The target is a ubiquitin-like domain-containing protein from Holdemania.

Target sequence (residues named without a prefix): MGKEVLLCFELVCSGARFECSVDPALSLQEIVEGLQEMCPAEIREEFDLSQPLILCDAQEHKILDEQKTAAQLRLDDGFKILIY

Starting antibody Fv (heavy chain H: and light chain L:, each numbered sequentially): VH: QVQLVQSGAEVKKPGSSVKVSCKASGGSLNKYPVSWVRQAPGQGLEYLGWIIIDIDITKYNEKFKGRVTITADKSTSTAYMELSSLRSEDTAVYYCARILWNGQLKKQPKDYWGQGTMVTVSS VL: DVVMTQSPLSLPVTLGQPASISCRSSQSVVGSNGYKSLYWFQQRPGQSPRRLIYKISELDSGVPDRFSGSGSGTDFTLKISRVEAEDVGVYYCMQVLNHIPTFGQGTKLEIK

Computed backbone of the complex, before any changes:
């Protein structure tokens, strides 16, 4: 219900990937703070996403502004984010 | 075991530039933020900036904006820090380090620091 | 900018006695989800720094359990339960909220 955006994350050190559906009205900072709970259980078992994260646009190779919402950043379905 | 090896000590005149290198052995720096930190004699640690070599993303301490340039060579896993318009207060030991953002593993991998590079700025 | 303020700046301690170092940040370094960006480093005389503690209270590998970290919000503490000779050096707190770390000014621990 409601239009959510499916974001694709890659944990660069391992190559592990996962997807999360998010409310596009949330800021990226709010999304980041929730990643540990939103990620699949197998990611949660191996990784700690509650530490400081650097989130980068996988295509343009730039840091995403965490103060902007996913809508403001124009994060569409399938948008790929690198986590450092 | 990873080791970070830095270039040797340098003596520079005011107004010139210095470029310090940092090369990993026993591993790669490419997927980790490589930090640059300095320490003036008898003073505390001061953070300059970092690079992610793999995707050539840098971030700088605002205090040094316009004077510090951090670059890298991905094929050799080597980072470089260049500080321009040198002043006597830039006299310090300059460190490269891998100290955080390590792929979000549950247990943080060991930090690694270079041996430090003494840069002396004198007339 | 997040400013990290340490106290004391100089800490003479008798061998075998406890030591306590305070670090205060100008803004919170703990997120609502437990996001923790507070670290402690040790620099022994003539050496490069090394990390002792990450995530406020997690000991790095090989760090003796006489070291502990605690705190929340803006106030953090590094404790050494019984100071040993090898603990001489300068201790720094560090935060990483804005993708640029900032250090405290350091606390010099000496044996008196």
């Amino acid at each position: 219900m409601g239009k959510e955006v499916l974001l694709c994350f890659e944990l660069v050190c391992s190559g592990a990937r996962f997807e999360c559906s998010v409310d596009p009205a949330l800021s990226l900072q709010e999304i980041v703070e929730g990643l540990q709970e939103m990620c699949p259980a197998e990611i949660r078992e191996e990784f700690d996403l509650s530490q400081p994260l650097i989130l980068c646009d996988a295509q343009e190779h730039k840091i995403l502004d965490e103060q902007k919402t996913a809508a403001q950043l124009r994060l569409d379905d399938g948008f790929k984010i690198l986590i450092y | 075991q990873v080791q970070l090896v830095q270039s040797g000590a340098e003596v520079k005149k005011p107004g010139s530039s210095v470029k310090v290198s940092c090369k990993a052995s026993g591993g790669s720096l490419n997927k980790y933020p490589v930090s640059w930190v300095r320490q003036a004699p008898g003073q505390g640690l001061e953070y300059l900036g970092w690079i992610i070599i793999d995707i050539d993303i840098t971030k700088y301490n605002e205090k040094f904006k316009g004077r510090v340039t951090i670059t890298a060579d991905k094929s050799t896993s080597t980072a470089y820090m260049e500080l321009s318009s040198l002043r006597s207060e830039d006299t310090a030991v300059y460190y490269c380090a891998r100290i955080l953002w390590n792929g979000q593993l549950k247990k943080q991998p060991k930090d690694y620091w270079g041996q430090g590079t003494m840069v002396t700025v004198s007339s | 900018d997040v400013v990290m303020t340490q106290s004391p700046l100089s800490l003479p301690v008798t061998l075998g006695q406890p030591a306590s170092i305070s670090c205060r940040s100008s803004q919170s370094v703990v997120g609502s989800n437990g996001y923790k960006s507070l670290y402690w480093f040790q620099q022994r005389p003539g050496q490069s720094p090394r990390r002792l503690i990450y995530k406020i209270s997690e000991l790095d590998s090989g760090v003796p359990d006489r070291f502990s970290g605690s705190g929340s919000g803006t106030d953090f503490t590094l404790k050494i339960s019984r100071v040993e000779a090898e603990d001489v050096g300068v201790y720094y707190c560090m935060q990483v909220l804005n993708h640029i770390p900032t250090f405290g000014q350091g606390t010099k621990l000496e044996i008196k």

Every structure and binding outcome here comes from computation, not experiment.

## Trial 1

Is H:Ile57Val expected to improve, impair or maintain binding? It likely improves it, and the variant becomes the baseline. In CDR-H2, isoleucine rests against Cys56, His61, Lys62 and Ile63, whereas valine reaches only Ile63. H-bonding between L:Asn33 and the Glu33 backbone also disappears, so the contacts do not explain the gain.

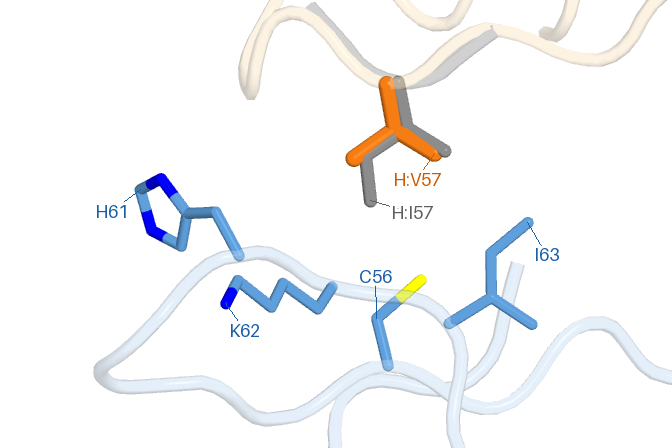
H:Ile57Val, with the old side chain gray, the new one orange, and target Cys56, His61, Lys62 and Ile63 blue. Here and below, any dashes link polar atoms that lie close in one sampled model; the text counts only contacts that most of the models share.

## Trial 2

Is predicted binding diminished by H:Ile52Trp with H:Trp101Phe? Yes, greatly. H:Trp52 keeps isoleucine's contact with Tyr84 and adds Ile54, but H:Phe101 loses tryptophan's hold on Pro52 and Ile54. The smaller ring may cover this hydrophobic patch poorly, though either substitution could be responsible.

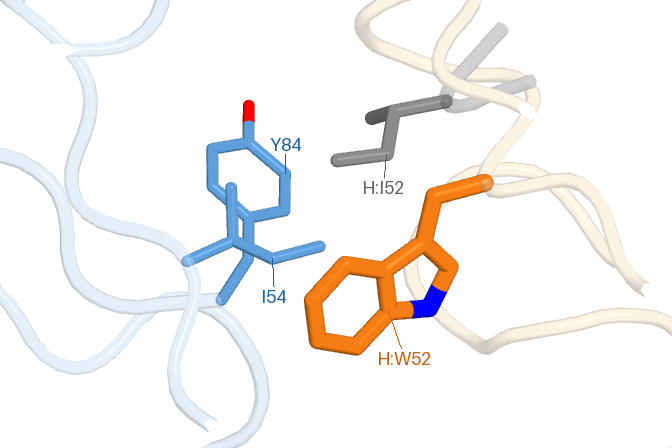
H:Ile52Trp beside target Ile54 and Tyr84.

## Trial 3

Is a variant with H:Ile55Thr and H:Gln104Arg predicted to bind less well than the baseline? Yes, far less well. In the baseline, H:Ile55 meets Cys56, His61 and Tyr84, while H:Gln104 lies against Leu11, Cys13 and Phe47. The variant cannot be placed reliably on the target, so its contacts are unknown. Added polarity and charge may suit these largely nonpolar sites badly.

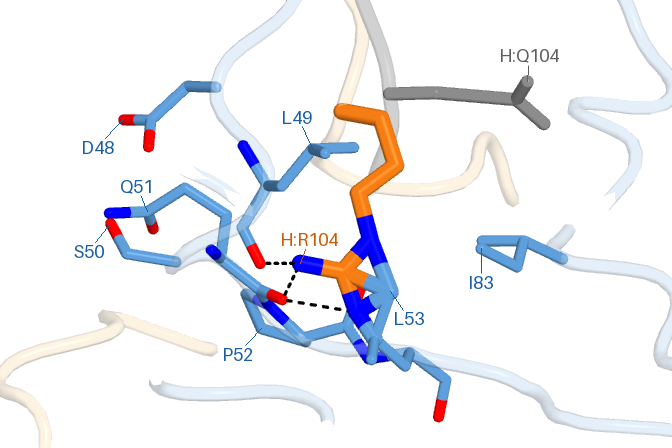
H:Gln104Arg with target Asp48 through Leu53 and Ile83.

## Trial 4

What is the computed binding outcome of H:Ile55Ser with L:Tyr35Thr? A reduction. Serine trades packing against Cys56, His61 and Tyr84 for a hydrogen bond to Tyr84. Threonine preserves tyrosine's contacts with Ser50, Gln51 and Pro52, making lost hydrophobic packing at H:55 the likelier cause.

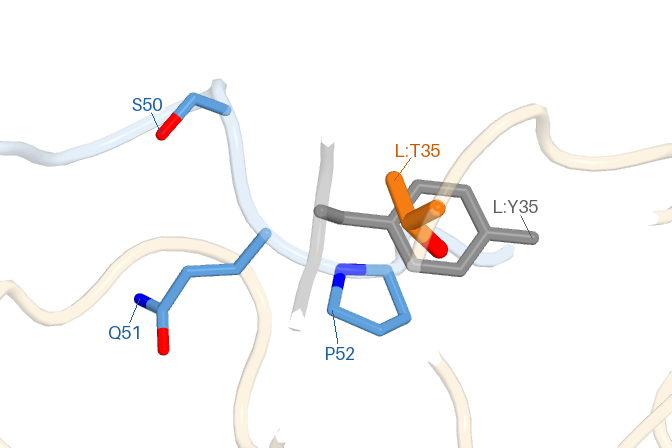
L:Tyr35Thr beside target Ser50, Gln51 and Pro52.

## Trial 5

Is H:Pro33Leu modelled as affinity-enhancing, affinity-reducing or affinity-neutral? Affinity-enhancing, and it joins the baseline. This CDR-H1 proline only grazes Ile54, while leucine settles against it. Elsewhere, L:His99 gains a hydrogen bond to the Leu53 backbone, and H:Leu105 and H:Gln108 lose theirs to Gln51. Better coverage of Ile54 plausibly helps.

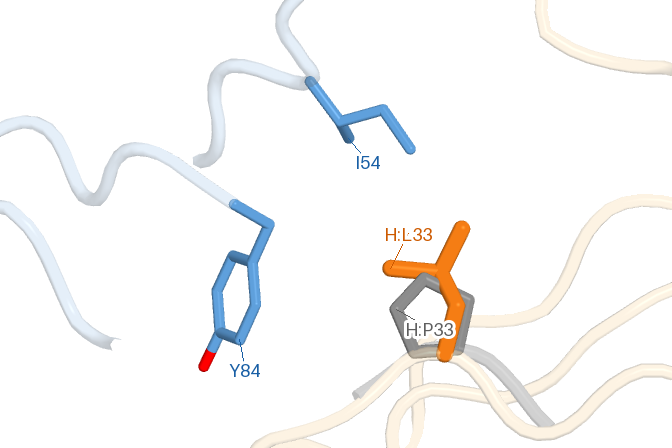
H:Pro33Leu beside target Ile54 and Tyr84.

## Trial 6

If H:Ile55Tyr and H:Lys106Met are introduced, is binding predicted to drop? Yes, sharply. H:Tyr55 keeps Leu82 and gains a backbone hydrogen bond to His61, but gives up Cys56 and Tyr84. H:Lys106 lies along Glu45 through Asp48 and hydrogen-bonds to the Arg44 and Glu46 backbones, whereas methionine merely brushes Glu46. Removing a positive charge from this acidic stretch probably contributes.

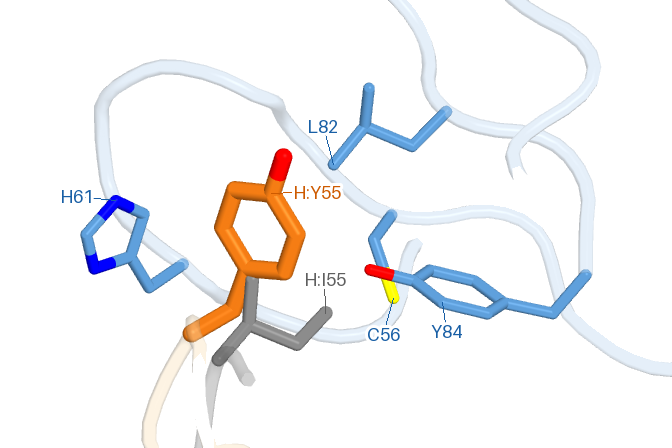
H:Ile55Tyr with target Cys56, His61, Leu82 and Tyr84.

## Trial 7

Are H:Lys31Asp and H:Lys59Gln together expected to improve, impair or maintain binding? They likely impair it. H:Gln59 firms up a marginal contact with Ile63, but H:Asp31 hardly reaches Val12, where lysine rests, and H:Leu33 loses Ile54. A short, charged side chain may be a poor partner for valine, although its effect is not isolated.

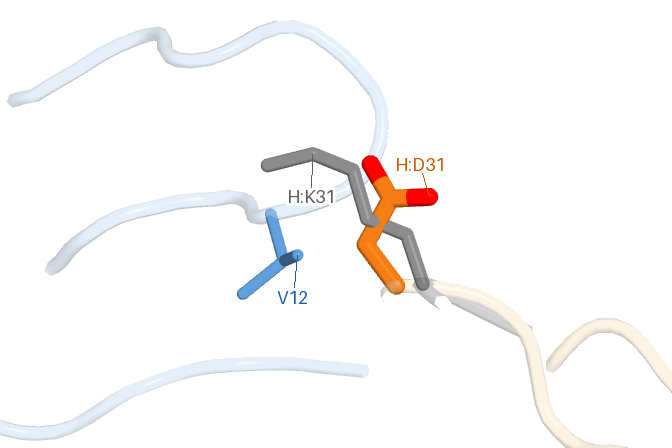
H:Lys31Asp beside target Val12.

## Trial 8

Is modelled binding diminished by H:Lys59Tyr with H:Gly103Lys? Yes, severely. Tyrosine sits against Ile63, which lysine only skims. H:Gly103 lightly touches Asp48, Leu49 and Gln51 through Leu53, but its replacement grazes Gln51 alone. H:Leu33 also loses Ile54, and H:Gln104 its hydrogen bond to Ile83. A long side chain at H:103 may displace CDR-H3.

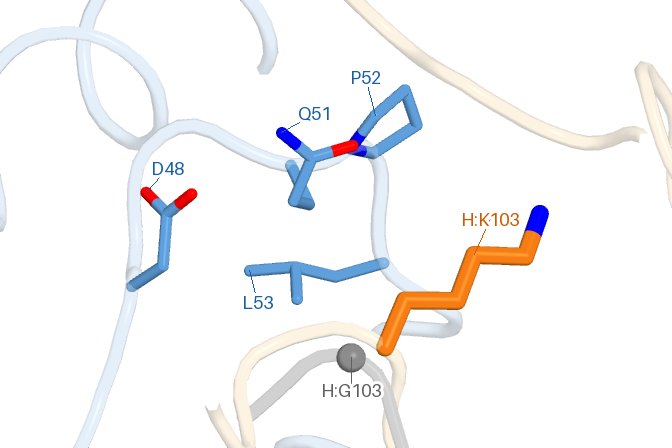
H:Gly103Lys with target Asp48, Gln51, Pro52 and Leu53.

## Trial 9

Is a variant with H:Leu105Phe and L:Tyr35Ser predicted to bind less well than the baseline? Yes, much less well. H:Leu105 leans on Phe47, while phenylalanine meets Cys13 and Ser14 instead, and neighbouring H:Lys106 loses Phe47 and Arg44. L:Ser35 retains Gln51 and Pro52 and swaps Ser50 for Leu49. The disturbance around Phe47 seems the more probable cause.

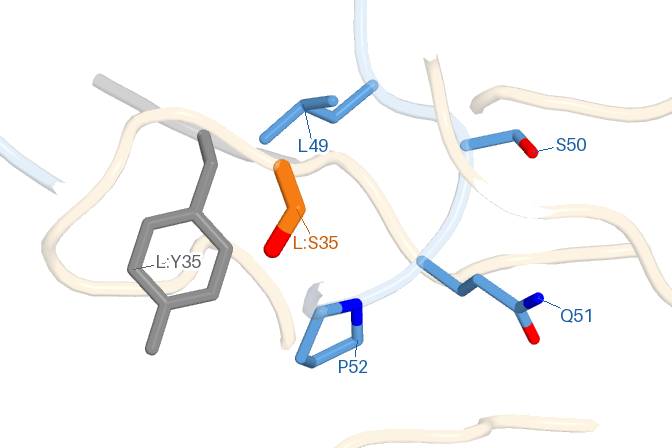
L:Tyr35Ser with target Leu49 through Pro52.

## Trial 10

What is the predicted binding outcome of H:Ile99Asp with H:Gly103Asn? An improvement, and both enter the baseline. Neither residue at H:99 touches the target consistently. H:Asn103 replaces glycine's faint contacts with a backbone hydrogen bond to Gln51. H:Trp101 gains Pro52, and H:Gln104 exchanges Ile83 for Leu49 and Leu53. CDR-H3 may be better seated, through either substitution or both.

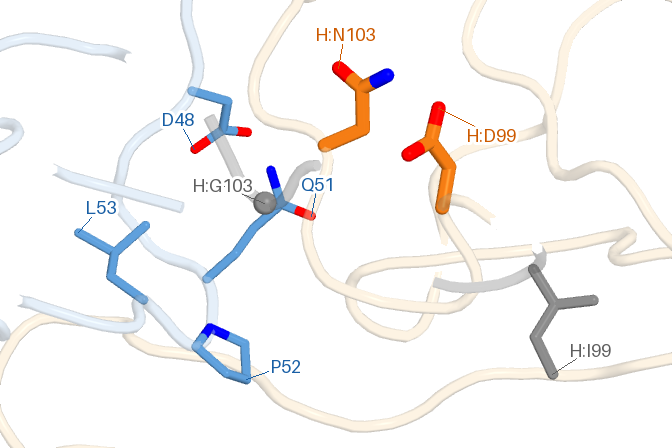
H:Gly103Asn and H:Ile99Asp with target Asp48, Gln51, Pro52 and Leu53.

## Trial 11

Is H:Gln104Pro computed to be affinity-enhancing, affinity-reducing or affinity-neutral? Roughly affinity-neutral, so glutamine stays. Proline retains Phe47, Leu53 and the backbone-to-backbone hydrogen bond with Asp48. It gives up Leu49 and a hydrogen bond to Tyr84, while H:Asn103 loses its bond to Gln51. The retained contacts may be the ones that matter most.

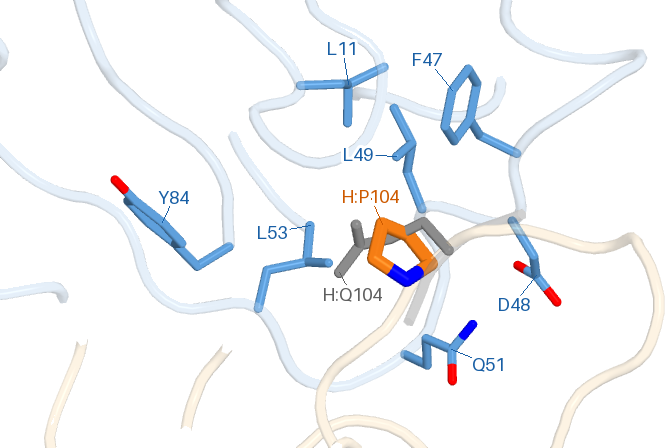
H:Gln104Pro with target residues including Phe47, Asp48, Leu49, Leu53 and Tyr84.

## Trial 12

If H:Leu33Pro and L:Tyr35Lys are introduced, is binding predicted to drop? No, it is predicted to rise, and both are carried forward. The restored proline now holds Ile54, as leucine does, and adds Tyr84. L:Tyr35 rests on Gln51 and Pro52, whereas lysine finds no lasting partner. H:Gln104 gains Leu11, and H:Leu105 gains Glu46. Lysine's charge might suit the acidic target, but no direct contact shows this.

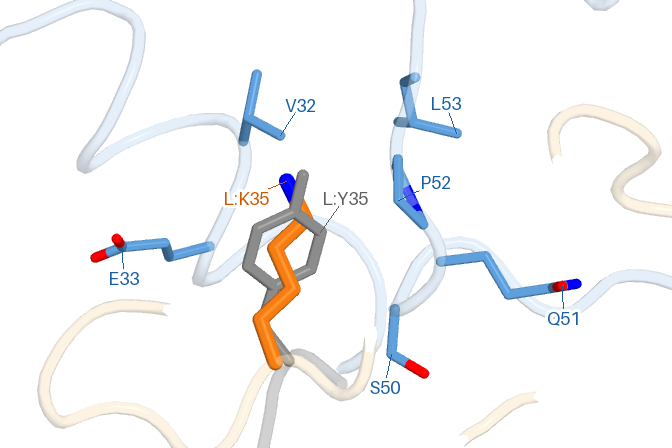
L:Tyr35Lys with target Val32, Glu33 and Ser50 through Leu53.

## Trial 13

Is H:Lys31Met expected to improve, impair or maintain binding? It likely maintains it, and the baseline keeps lysine. Both side chains lie against Val12, suggesting that a long nonpolar stretch matters more here than a positive charge.

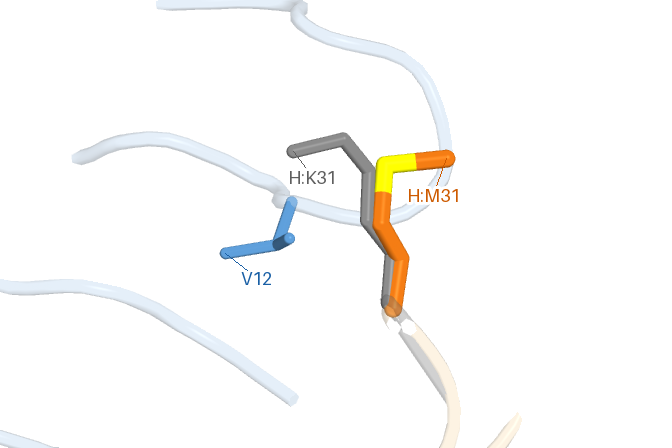
H:Lys31Met beside target Val12.

## Trial 14

Is predicted binding diminished by H:Gln104Val? No, it is about the same, and the baseline stands. Valine keeps Phe47, Leu49 and the backbone pairing with Asp48, while dropping Leu11, Leu53 and the hydrogen bond to Tyr84. As with proline, glutamine's side-chain amide appears dispensable.

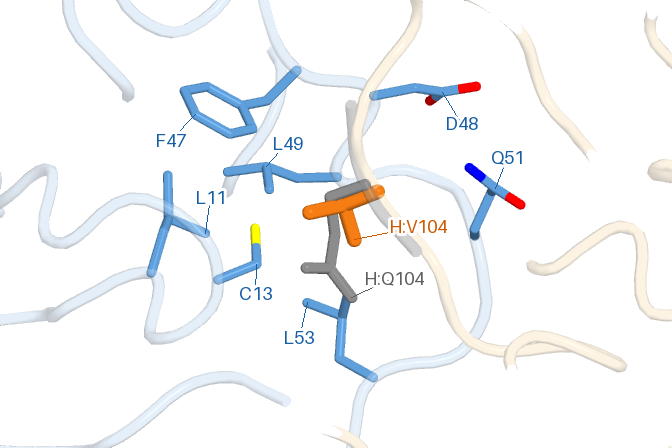
H:Gln104Val with target residues including Leu11, Phe47, Asp48, Leu49 and Leu53.

## Trial 15

Is a variant with H:Asn102Phe and L:Lys55Leu predicted to bind less well than the baseline? Yes, less well. Phenylalanine presses on Ile54, which asparagine only brushes. In CDR-L2, leucine keeps Gln51 but forfeits lysine's salt bridge with Asp48 and hydrogen bond to Ser50. H:Gln104 also loses Phe47, Leu49 and Leu53. These losses plausibly outweigh the added packing.

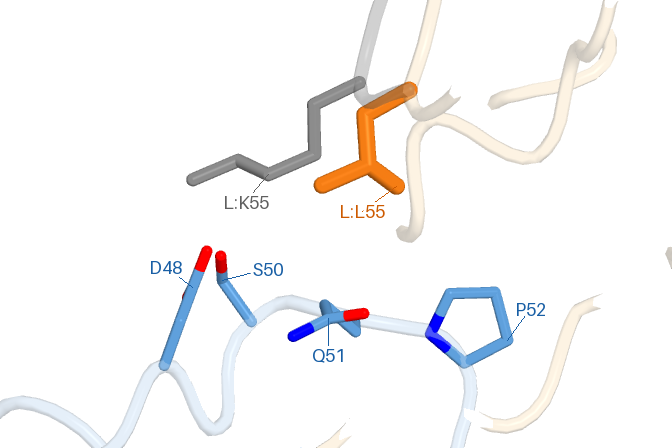
L:Lys55Leu with target Asp48, Ser50, Gln51 and Pro52.

## What the predictions favor

The best design comes from trial 12 and is predicted to bind far better than the start. It carries H:Ile57Val, H:Ile99Asp, H:Gly103Asn and L:Tyr35Lys, with H:33 back at proline.

Final sequence: VH: QVQLVQSGAEVKKPGSSVKVSCKASGGSLNKYPVSWVRQAPGQGLEYLGWIIIDIDVTKYNEKFKGRVTITADKSTSTAYMELSSLRSEDTAVYYCARDLWNNQLKKQPKDYWGQGTMVTVSS VL: DVVMTQSPLSLPVTLGQPASISCRSSQSVVGSNGKKSLYWFQQRPGQSPRRLIYKISELDSGVPDRFSGSGSGTDFTLKISRVEAEDVGVYYCMQVLNHIPTFGQGTKLEIK

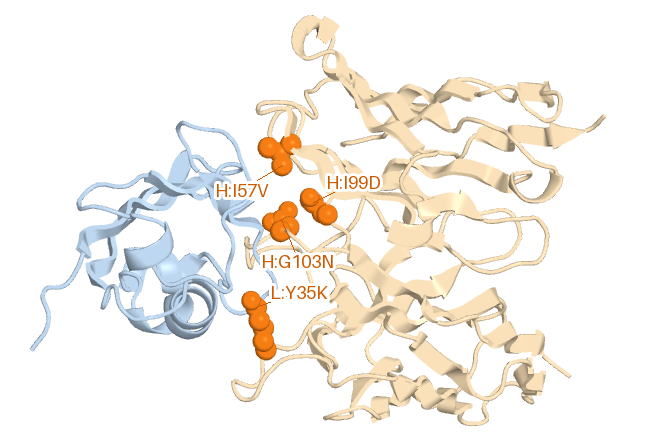
The final complex, with the target pale blue, the binder pale orange and side chains that differ from the start as orange spheres.

The predictions favor hydrophobic cover over target Ile54, Cys56, Ile63 and Tyr84, supplied by H:Pro33, H:Trp50, H:Ile52, H:Ile55, H:Val57 and H:Trp101. Valine is preferred to isoleucine at H:57, and either lysine or methionine at H:31 serves against Val12.

Along the target's Arg44 to Leu53 stretch, they favor backbone hydrogen bonds from H:103, H:104 and H:106, leucine at H:105 against Phe47, and lysines at H:106 and L:55 beside the acidic residues. H:104 accepts glutamine, proline or valine, each preserving the pairing with Asp48, and L:35 need not be aromatic.

They disfavor small polar residues or tyrosine at H:55, long positive side chains at H:103 or H:104, phenylalanine at H:101 or H:105, aspartate at H:31, and loss of charge at H:106 or L:55. Each of these cautions comes from paired substitutions, so the individual effects remain inferences.